# Side-chain chemistry of a minibinder against an Elongatibacter sediminis oxygenase

The site on this 2OG-Fe(II) oxygenase from Elongatibacter sediminis posed a problem of mixed chemistry. Built largely from loops, it set prolines, aromatic rings and aliphatic side chains among charged groups and backbone atoms available for hydrogen bonding. A binder had to cover the nonpolar surface without stranding polar groups away from water. All structures and binding effects described here were inferred by computation, and none was measured.

Target sequence: MPVIDTREWGFDDKIEIHFPTTVLERVHRGCDALNETLYQLLVKLAGQYRNDRQENAVYSGRISTRGGYQTAHHRNFLERPDPAIAEFRERILEPAITHYLHEVFGPPASSIKPWIMGWANLLSEGDWQAPHMHPTPGNLASGVYYVHLPQGAEPPQGWIEFLNPHPAAVQHGATLTRRLEPQSGKLLLFPPYHIHYVHPFRGSGERAIIAFDVLRERPALGMVF

Starting minibinder, 83 residues: GGFDFFKSKQYKNDIKTDVNATVSQWRNDFPGSSVKLKESELKDFKKTLAETAKEKFKLAAKAAGASKEIIKDIEKFFDELGK

Predicted complex (target, then binder):
Amino acid sequence: MPVIDTREWGFDDKIEIHFPTTVLERVHRGCDALNETLYQLLVKLAGQYRNDRQENAVYSGRISTRGGYQTAHHRNFLERPDPAIAEFRERILEPAITHYLHEVFGPPASSIKPWIMGWANLLSEGDWQAPHMHPTPGNLASGVYYVHLPQGAEPPQGWIEFLNPHPAAVQHGATLTRRLEPQSGKLLLFPPYHIHYVHPFRGSGERAIIAFDVLRERPALGMVF
Amino acid sequence: GGFDFFKSKQYKNDIKTDVNATVSQWRNDFPGSSVKLKESELKDFKKTLAETAKEKFKLAAKAAGASKEIIKDIEKFFDELGK
Repeated sequence: MPVIDTREWGFDDKIEIHFPTTVLERVHRGCDALNETLYQLLVKLAGQYRNDRQENAVYSGRISTRGGYQTAHHRNFLERPDPAIAEFRERILEPAITHYLHEVFGPPASSIKPWIMGWANLLSEGDWQAPHMHPTPGNLASGVYYVHLPQGAEPPQGWIEFLNPHPAAVQHGATLTRRLEPQSGKLLLFPPYHIHYVHPFRGSGERAIIAFDVLRERPALGMVF
Repeated sequence: GGFDFFKSKQYKNDIKTDVNATVSQWRNDFPGSSVKLKESELKDFKKTLAETAKEKFKLAAKAAGASKEIIKDIEKFFDELGK
């Protein structure tokens, strides 16, 4: 039987989100032992950082970090043979990246075999990261994992802050920035073109993180940057 | 060519407003804190923010087929903004 629509005047809505800037914020539980092992590894490497500093200077001075220690950029921290790094990759990093890529790219993401390039930072009181993004061709996502946090820092000290990608946010009453609270065991994933920076902090101890880029594939011909 | 909207004086003023507001917010994010940012750190922040924005705008403009004149305009604008 035909259905006759006798409704009075009305309307139907559809709300769409176009070109979202997708950020995953994942808080892991049960990872204190792993994080402590990773932290002690970073403290040990920072004690040796003279060699990493020399190597980083050879490959490029384009470093957003101000002060602190960063692992040698060309040696891919995530490919180190340490059991804790393998555990981090398998239990934390790879599952989150798989989920994020499916959220951003949908079913086609299942055919992507990404290559993950990682490095780590150890920042002390007063250190910070200048504004930057991750423009490497083929980069699908960038991210950070919080290994260890300083004590006594007050918000927004040591927080990552993202700039609204809309070029006229103030004029149109849009939020200018978004900052995210750090937490040991938290993983962030975000688009590589999402401009961000890290506030300096006061407090005792270090801000220890593992950062990474998720490339569509391993660079051909051994080219790494 | 593409990206011609960047010629707009109003559009440039809006970008400038956003950058200056971001720098001001970054400077003032520690109310009641003993942490004072050095002038060199504020200059570094502003310069790197402008340089990062320049790179992003140049990438978008090139993808849109922008003329060499537009690319130069972008470079000039952000270089001045970052001073």

The binder met the site with two helices and their connecting loop. Helix 1 ran from the target's Pro167 towards Pro200, while helix 2 crossed the target's Trp128, Pro131 and Met133. Each mutant was compared with the parent sequence, meaning the best design up to that point. Swaps always refer to the binder.

## Mutant 1

With p.Glu41Gln, the modelled interface improved. In helix 2, Glu41 had rested against the target's Trp128, whereas glutamine only grazed Trp128 and Gly126. The binder's Pro31 also gained contacts with the target's Gln157, Pro200 and Phe201. Removing a charge beside an aromatic ring may have helped, as may the closer fit of the loop. The swap entered the parent sequence.

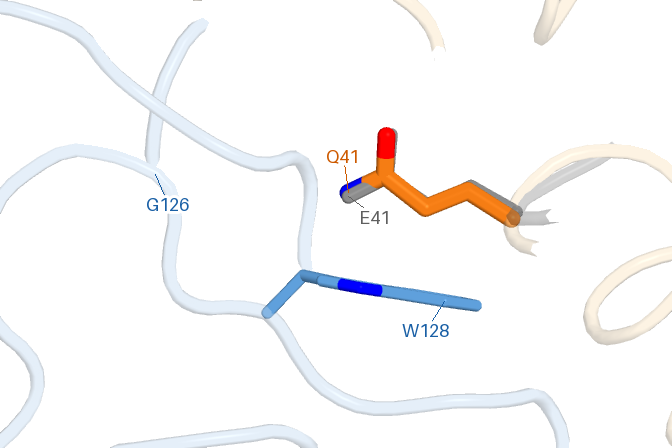
The p.Glu41Gln swap near the target's Gly126 and Trp128, with the old side chain gray, the new one orange and target residues blue. Each close-up shows one of several predicted models, with close polar atoms joined by dashes; the discussion ignores those that don't recur across predictions.

## Mutant 2

Predicted affinity decreased sharply for p.Asp29Leu + p.Pro31Glu + p.Ser33Arg + p.Leu59Met, and no reliable binding arrangement emerged. Asp29, in helix 1, had formed a salt bridge with the target's Arg179, which leucine could not reproduce. Pro31 had lain against the target's Pro200 and its neighbours, while Ser33 and Leu59 made only glancing contacts. Arginine at 33 might also have been repelled by the target's Arg202, but no single cause could be assigned. The mutant was discarded.

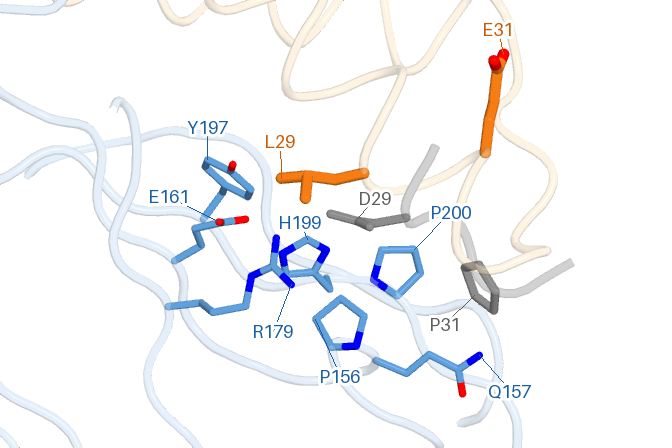
The p.Asp29Leu and p.Pro31Glu swaps near the target's Pro156, Gln157, Arg179 and Pro200.

## Mutant 3

The modelled interface deteriorated severely with p.Asp44Asn + p.Phe57Pro, leaving the binder's placement uncertain. These helix 2 swaps removed the charge that paired with the target's Arg66 and the ring that touched its Pro167. Proline, lacking a backbone NH, could also have disrupted the helix. Either swap might have been responsible, and neither was kept.

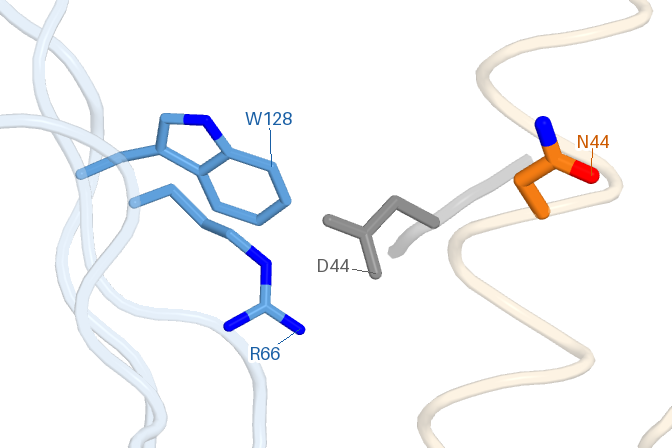
The p.Asp44Asn swap near the target's Arg66 and Trp128, with the mutant laid onto the earlier design's pose.

## Mutant 4

For p.Asp18Met + p.Trp26Phe + p.Thr48Ser + p.Ala60Gln, predicted affinity increased. In helix 1, Asp18 had hydrogen-bonded to the backbone of the target's Ala168; methionine instead lay against the target's Leu163 and Pro167, a plausible setting for a flexible nonpolar chain. Phe26 preserved tryptophan's contacts with the target's Trp128, Tyr197 and Pro200. In helix 2, Ser48 traded packing against the target's Ala130 for a hydrogen bond to its Arg66, while position 60 remained without a lasting contact. All four swaps were carried forward, their individual contributions unresolved.

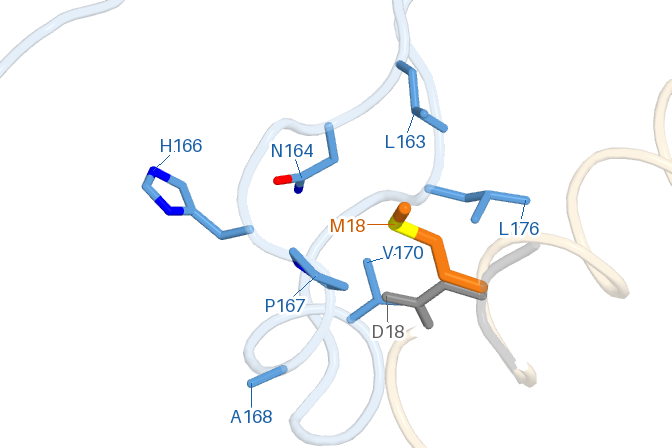
The p.Asp18Met swap near the target's Leu163, Pro167, Ala168 and Leu176.

## Mutant 5

The pair p.Tyr11Phe + p.Thr52Tyr decreased predicted affinity. Thr52, in helix 2, had hydrogen-bonded to the backbone of the target's Pro131. Tyrosine still touched the target's His132 and Met133 but lost that bond and the contact with Ile195, suggesting that its hydroxyl was too distant to substitute. Position 11 also lost its faint contact with the target's Pro167. The parent sequence was retained.

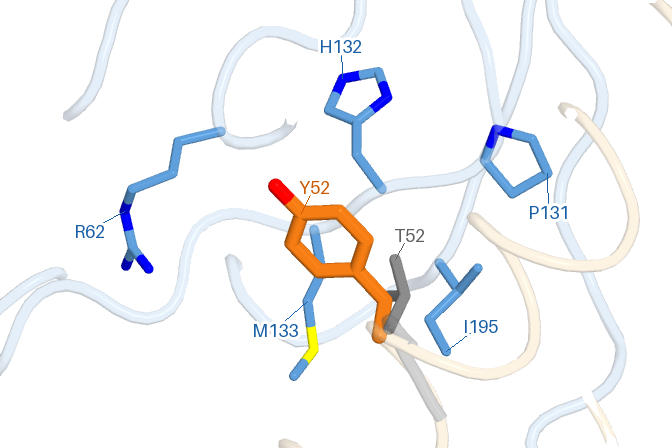
The p.Thr52Tyr swap near the target's Pro131, His132, Met133 and Ile195.

## Mutant 6

Predicted affinity was essentially unchanged by p.Thr22Ile + p.Asp29Thr. Ile22 extended the contact with the target's Leu163 to Thr177. Thr29 gave up the salt bridge to the target's Arg179, but hydrogen-bonded to its His199 and no longer placed a negative charge beside its Glu161. Gains and losses may have cancelled, and the swaps were not adopted.

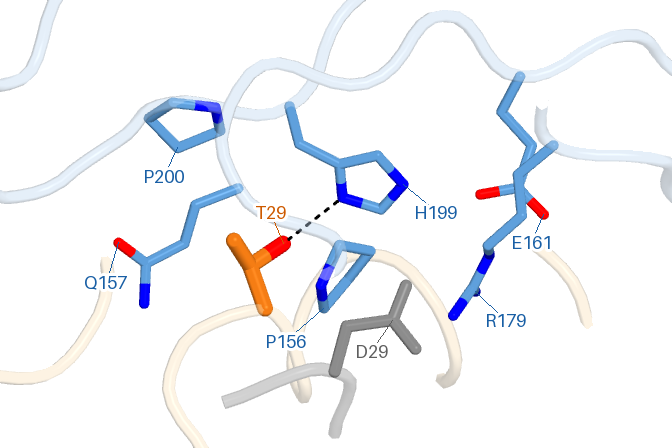
The p.Asp29Thr swap near the target's Glu161, Arg179 and His199.

## Mutant 7

The charge reversal p.Glu51Lys left the modelled interface much as it was. Neither side chain at this helix 2 position engaged the target consistently, which probably explained the indifference. Glutamate stayed.

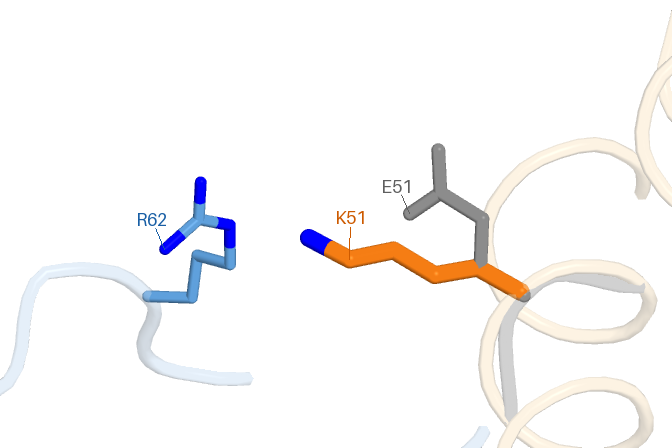
The p.Glu51Lys swap with the target's Arg62.

## Mutant 8

With p.Ala21Gly + p.Asp29His, the modelled interface deteriorated. Glycine lacked the methyl group that had met the target's Leu176, and it generally destabilizes helices. His29 hydrogen-bonded to the target's Arg179 in place of the salt bridge, but lost contact with its Pro156 and His199. Either loss could have mattered, and both swaps were dropped.

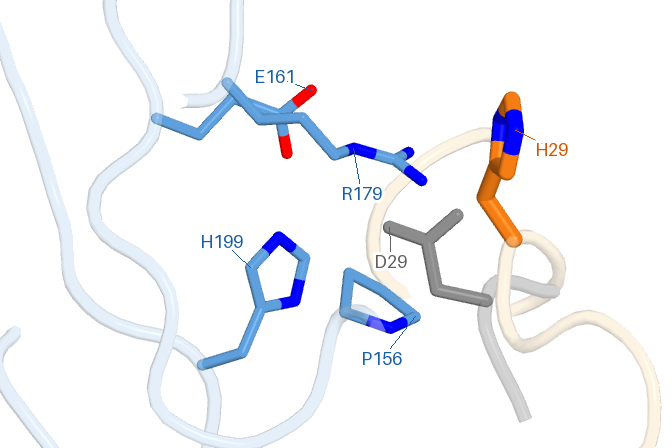
The p.Asp29His swap near the target's Pro156, Glu161, Arg179 and His199.

## Mutant 9

No appreciable change in predicted affinity followed p.Lys56Gln. Like lysine, glutamine at this helix 2 position touched the target's Met133, and it added contact with Ile195 and a hydrogen bond to the backbone of Tyr193. The new bond may merely have replaced one to water. The parent sequence kept lysine.

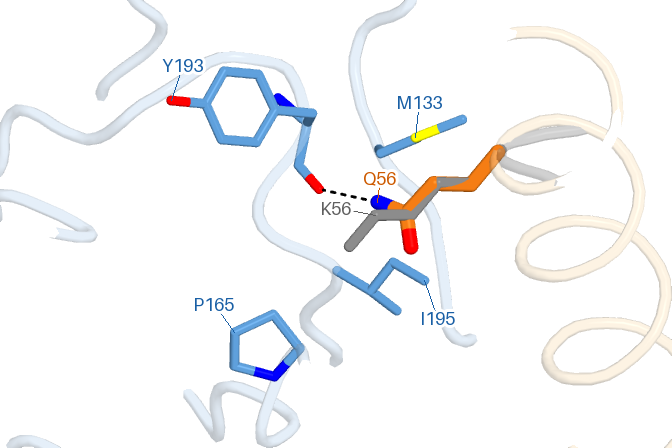
The p.Lys56Gln swap near the target's Met133, Tyr193 and Ile195.

## Mutant 10

The swap p.Phe45Tyr decreased predicted affinity. Both rings, projecting from helix 2, sat against the target's Trp128, Pro131 and Tyr197, so the contacts alone did not explain the result. The added hydroxyl may have been crowded or partly buried without a partner. Phenylalanine was retained.

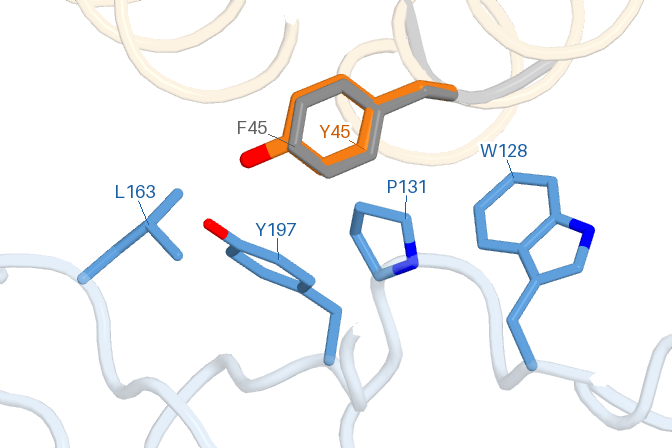
The p.Phe45Tyr swap among the target's Trp128, Pro131, Leu163 and Tyr197.

## Mutant 11

A large decrease in predicted affinity accompanied p.Phe45Ile + p.Glu55Asp. Isoleucine reached the same target residues as phenylalanine, but its smaller, branched shape probably filled the space less well. Further along helix 2, Glu55 had lain against the target's Met133 and Pro135, whereas the shorter aspartate only brushed Met133. The two effects could not be separated, and the mutant was set aside.

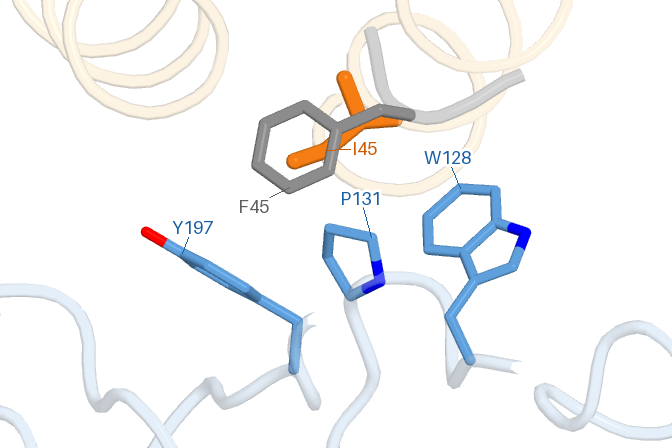
The p.Phe45Ile swap among the target's Trp128, Pro131 and Tyr197.

## Mutant 12

The modelled interface improved with p.Phe30His + p.Pro31Glu. At the end of helix 1, Phe30 had touched the target's Gln157 and Pro200. Histidine kept a ring against Pro200 and added a hydrogen bond to the target's His199. Position 31 had no persistent contact before or after, but losing proline may have let the loop readjust: the binder's Ser34 now hydrogen-bonded to the target's Gln157, which Val35 also touched. Both swaps joined the parent sequence, showing that Glu31, also present in mutant 2, was tolerable in this setting.

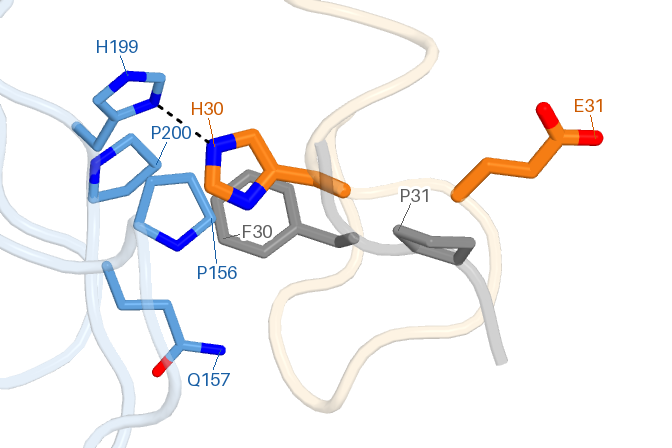
The p.Phe30His and p.Pro31Glu swaps near the target's Gln157, His199 and Pro200.

## Mutant 13

Predicted affinity held about level with p.Asp29Asn. Asparagine remained against the target's Pro156 and His199 and replaced the salt bridge to Arg179 with a hydrogen bond. Relief of repulsion from the target's Glu161 plausibly offset the lost attraction. Aspartate stayed, although its charge appeared dispensable.

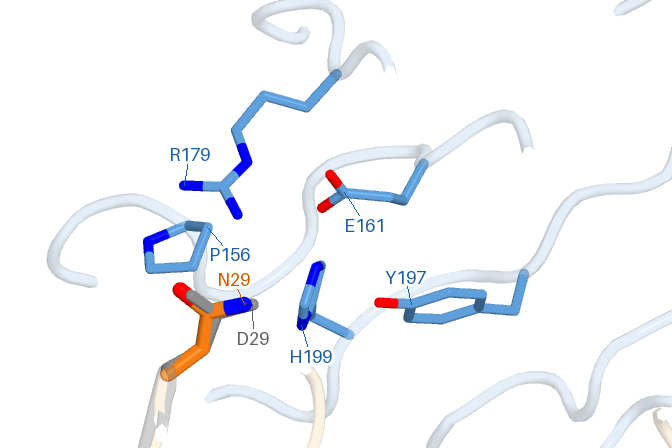
The p.Asp29Asn swap near the target's Pro156, Glu161, Arg179 and His199.

## Mutant 14

The swap p.Phe26Tyr made little difference to the modelled interface. Tyrosine lost contact with the target's Trp128 but still met its Tyr197, His199 and Pro200. Unlike position 45, this position apparently accommodated a hydroxyl. The parent sequence was unaltered.

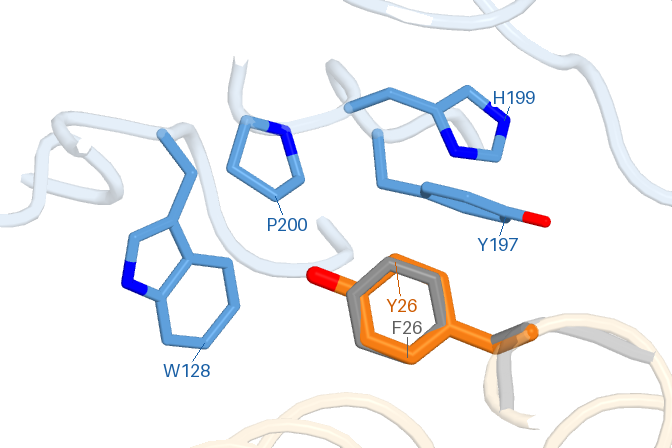
The p.Phe26Tyr swap near the target's Trp128, Tyr197, His199 and Pro200.

## Mutant 15

With p.Asp14Ser + p.Ile15Leu, predicted affinity remained similar. Early in helix 1, Ser14 still touched the target's Ala168 and Gln171, but lacked aspartate's hydrogen bond to Gln171 and its contact with Pro167. Leu15 covered the target's Pro167 as isoleucine had. This end of the interface seemed tolerant of modest changes, though neither was adopted.

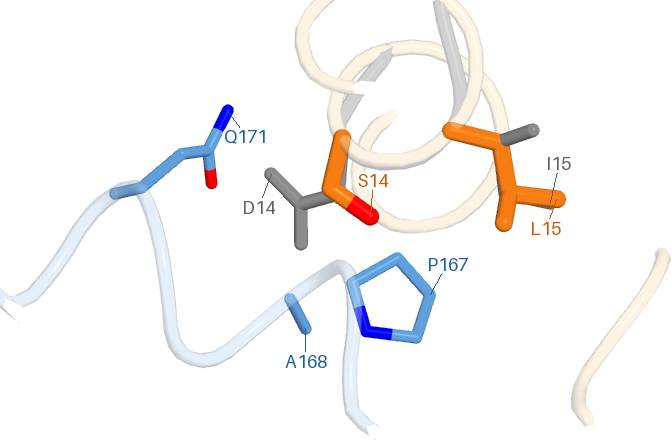
The p.Asp14Ser and p.Ile15Leu swaps near the target's Pro167, Ala168 and Gln171.

## Mutant 16

The modelled interface deteriorated with p.Asn13Leu + p.Asp14Gln + p.Asp29Tyr + p.Thr52Leu. Position 13 stayed out of regular contact, Gln14 only skimmed the target's Gln171, and the binder's Ile15 and Met18 lost packing. Tyr29 exchanged the salt bridge for hydrogen bonds to the target's Glu161 and Arg179. Leu52 maintained the packing but could not bond to the backbone of the target's Pro131, a loss shared with mutant 5 and a possible contributor. None of these swaps was kept.

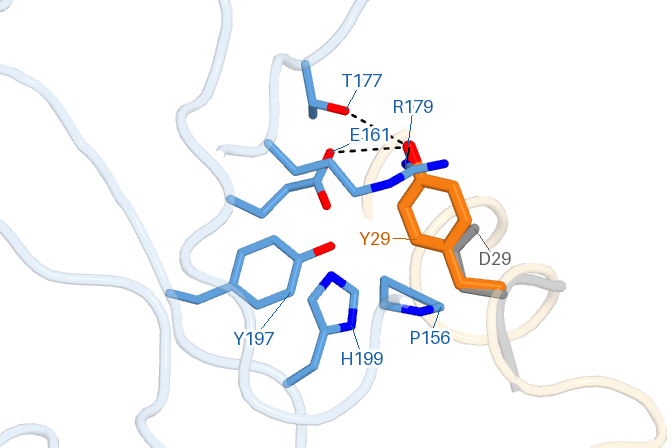
The p.Asp29Tyr swap near the target's Pro156, Glu161, Arg179 and His199.

## The resulting design and the requirements of the site

Mutant 12 was the best design overall, carrying p.Asp18Met + p.Trp26Phe + p.Phe30His + p.Pro31Glu + p.Glu41Gln + p.Thr48Ser + p.Ala60Gln. Its interface was modelled with confidence and was greatly improved over that of the starting design.

Final sequence: GGFDFFKSKQYKNDIKTMVNATVSQFRNDHEGSSVKLKESQLKDFKKSLAETAKEKFKLQAKAAGASKEIIKDIEKFFDELGK

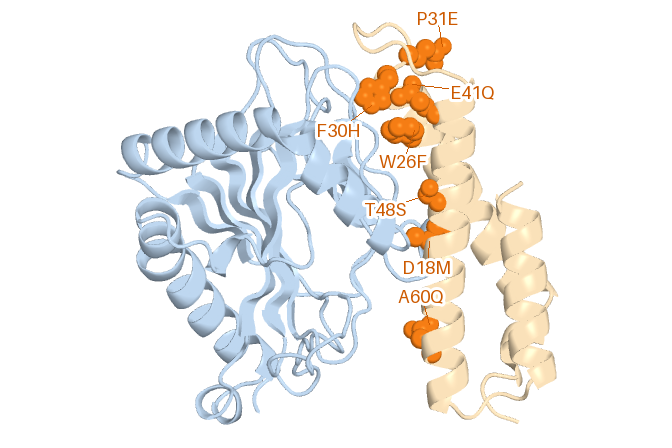
The final complex, with the target pale blue, the binder pale orange and side chains differing from the start shown as orange spheres.

The predictions favored aromatic packing around the target's Trp128 and Tyr197, with phenylalanine at binder position 45, phenylalanine or tyrosine at 26, and neutral glutamine nearby at 41. Evidence from combined swaps also supported nonpolar Met18 and Ala21 against the target's Pro167 and Leu176 region, and a long side chain such as Glu55 over its Met133.

Around this packing, the predictions favored compact polar binder residues: Thr52 at the backbone of the target's Pro131, Asp44 and Ser48 at its Arg66, His30 at its His199, and aspartate or asparagine at 29 beside its Arg179. Binder positions 51 and 56 tolerated the swaps tried. The clearest change to avoid was a hydroxyl on the ring at 45. Less certainly, the predictions argued against smaller side chains at 45 and 55, bulky ones at 29 and 52, and glycine or proline within the contacting helices.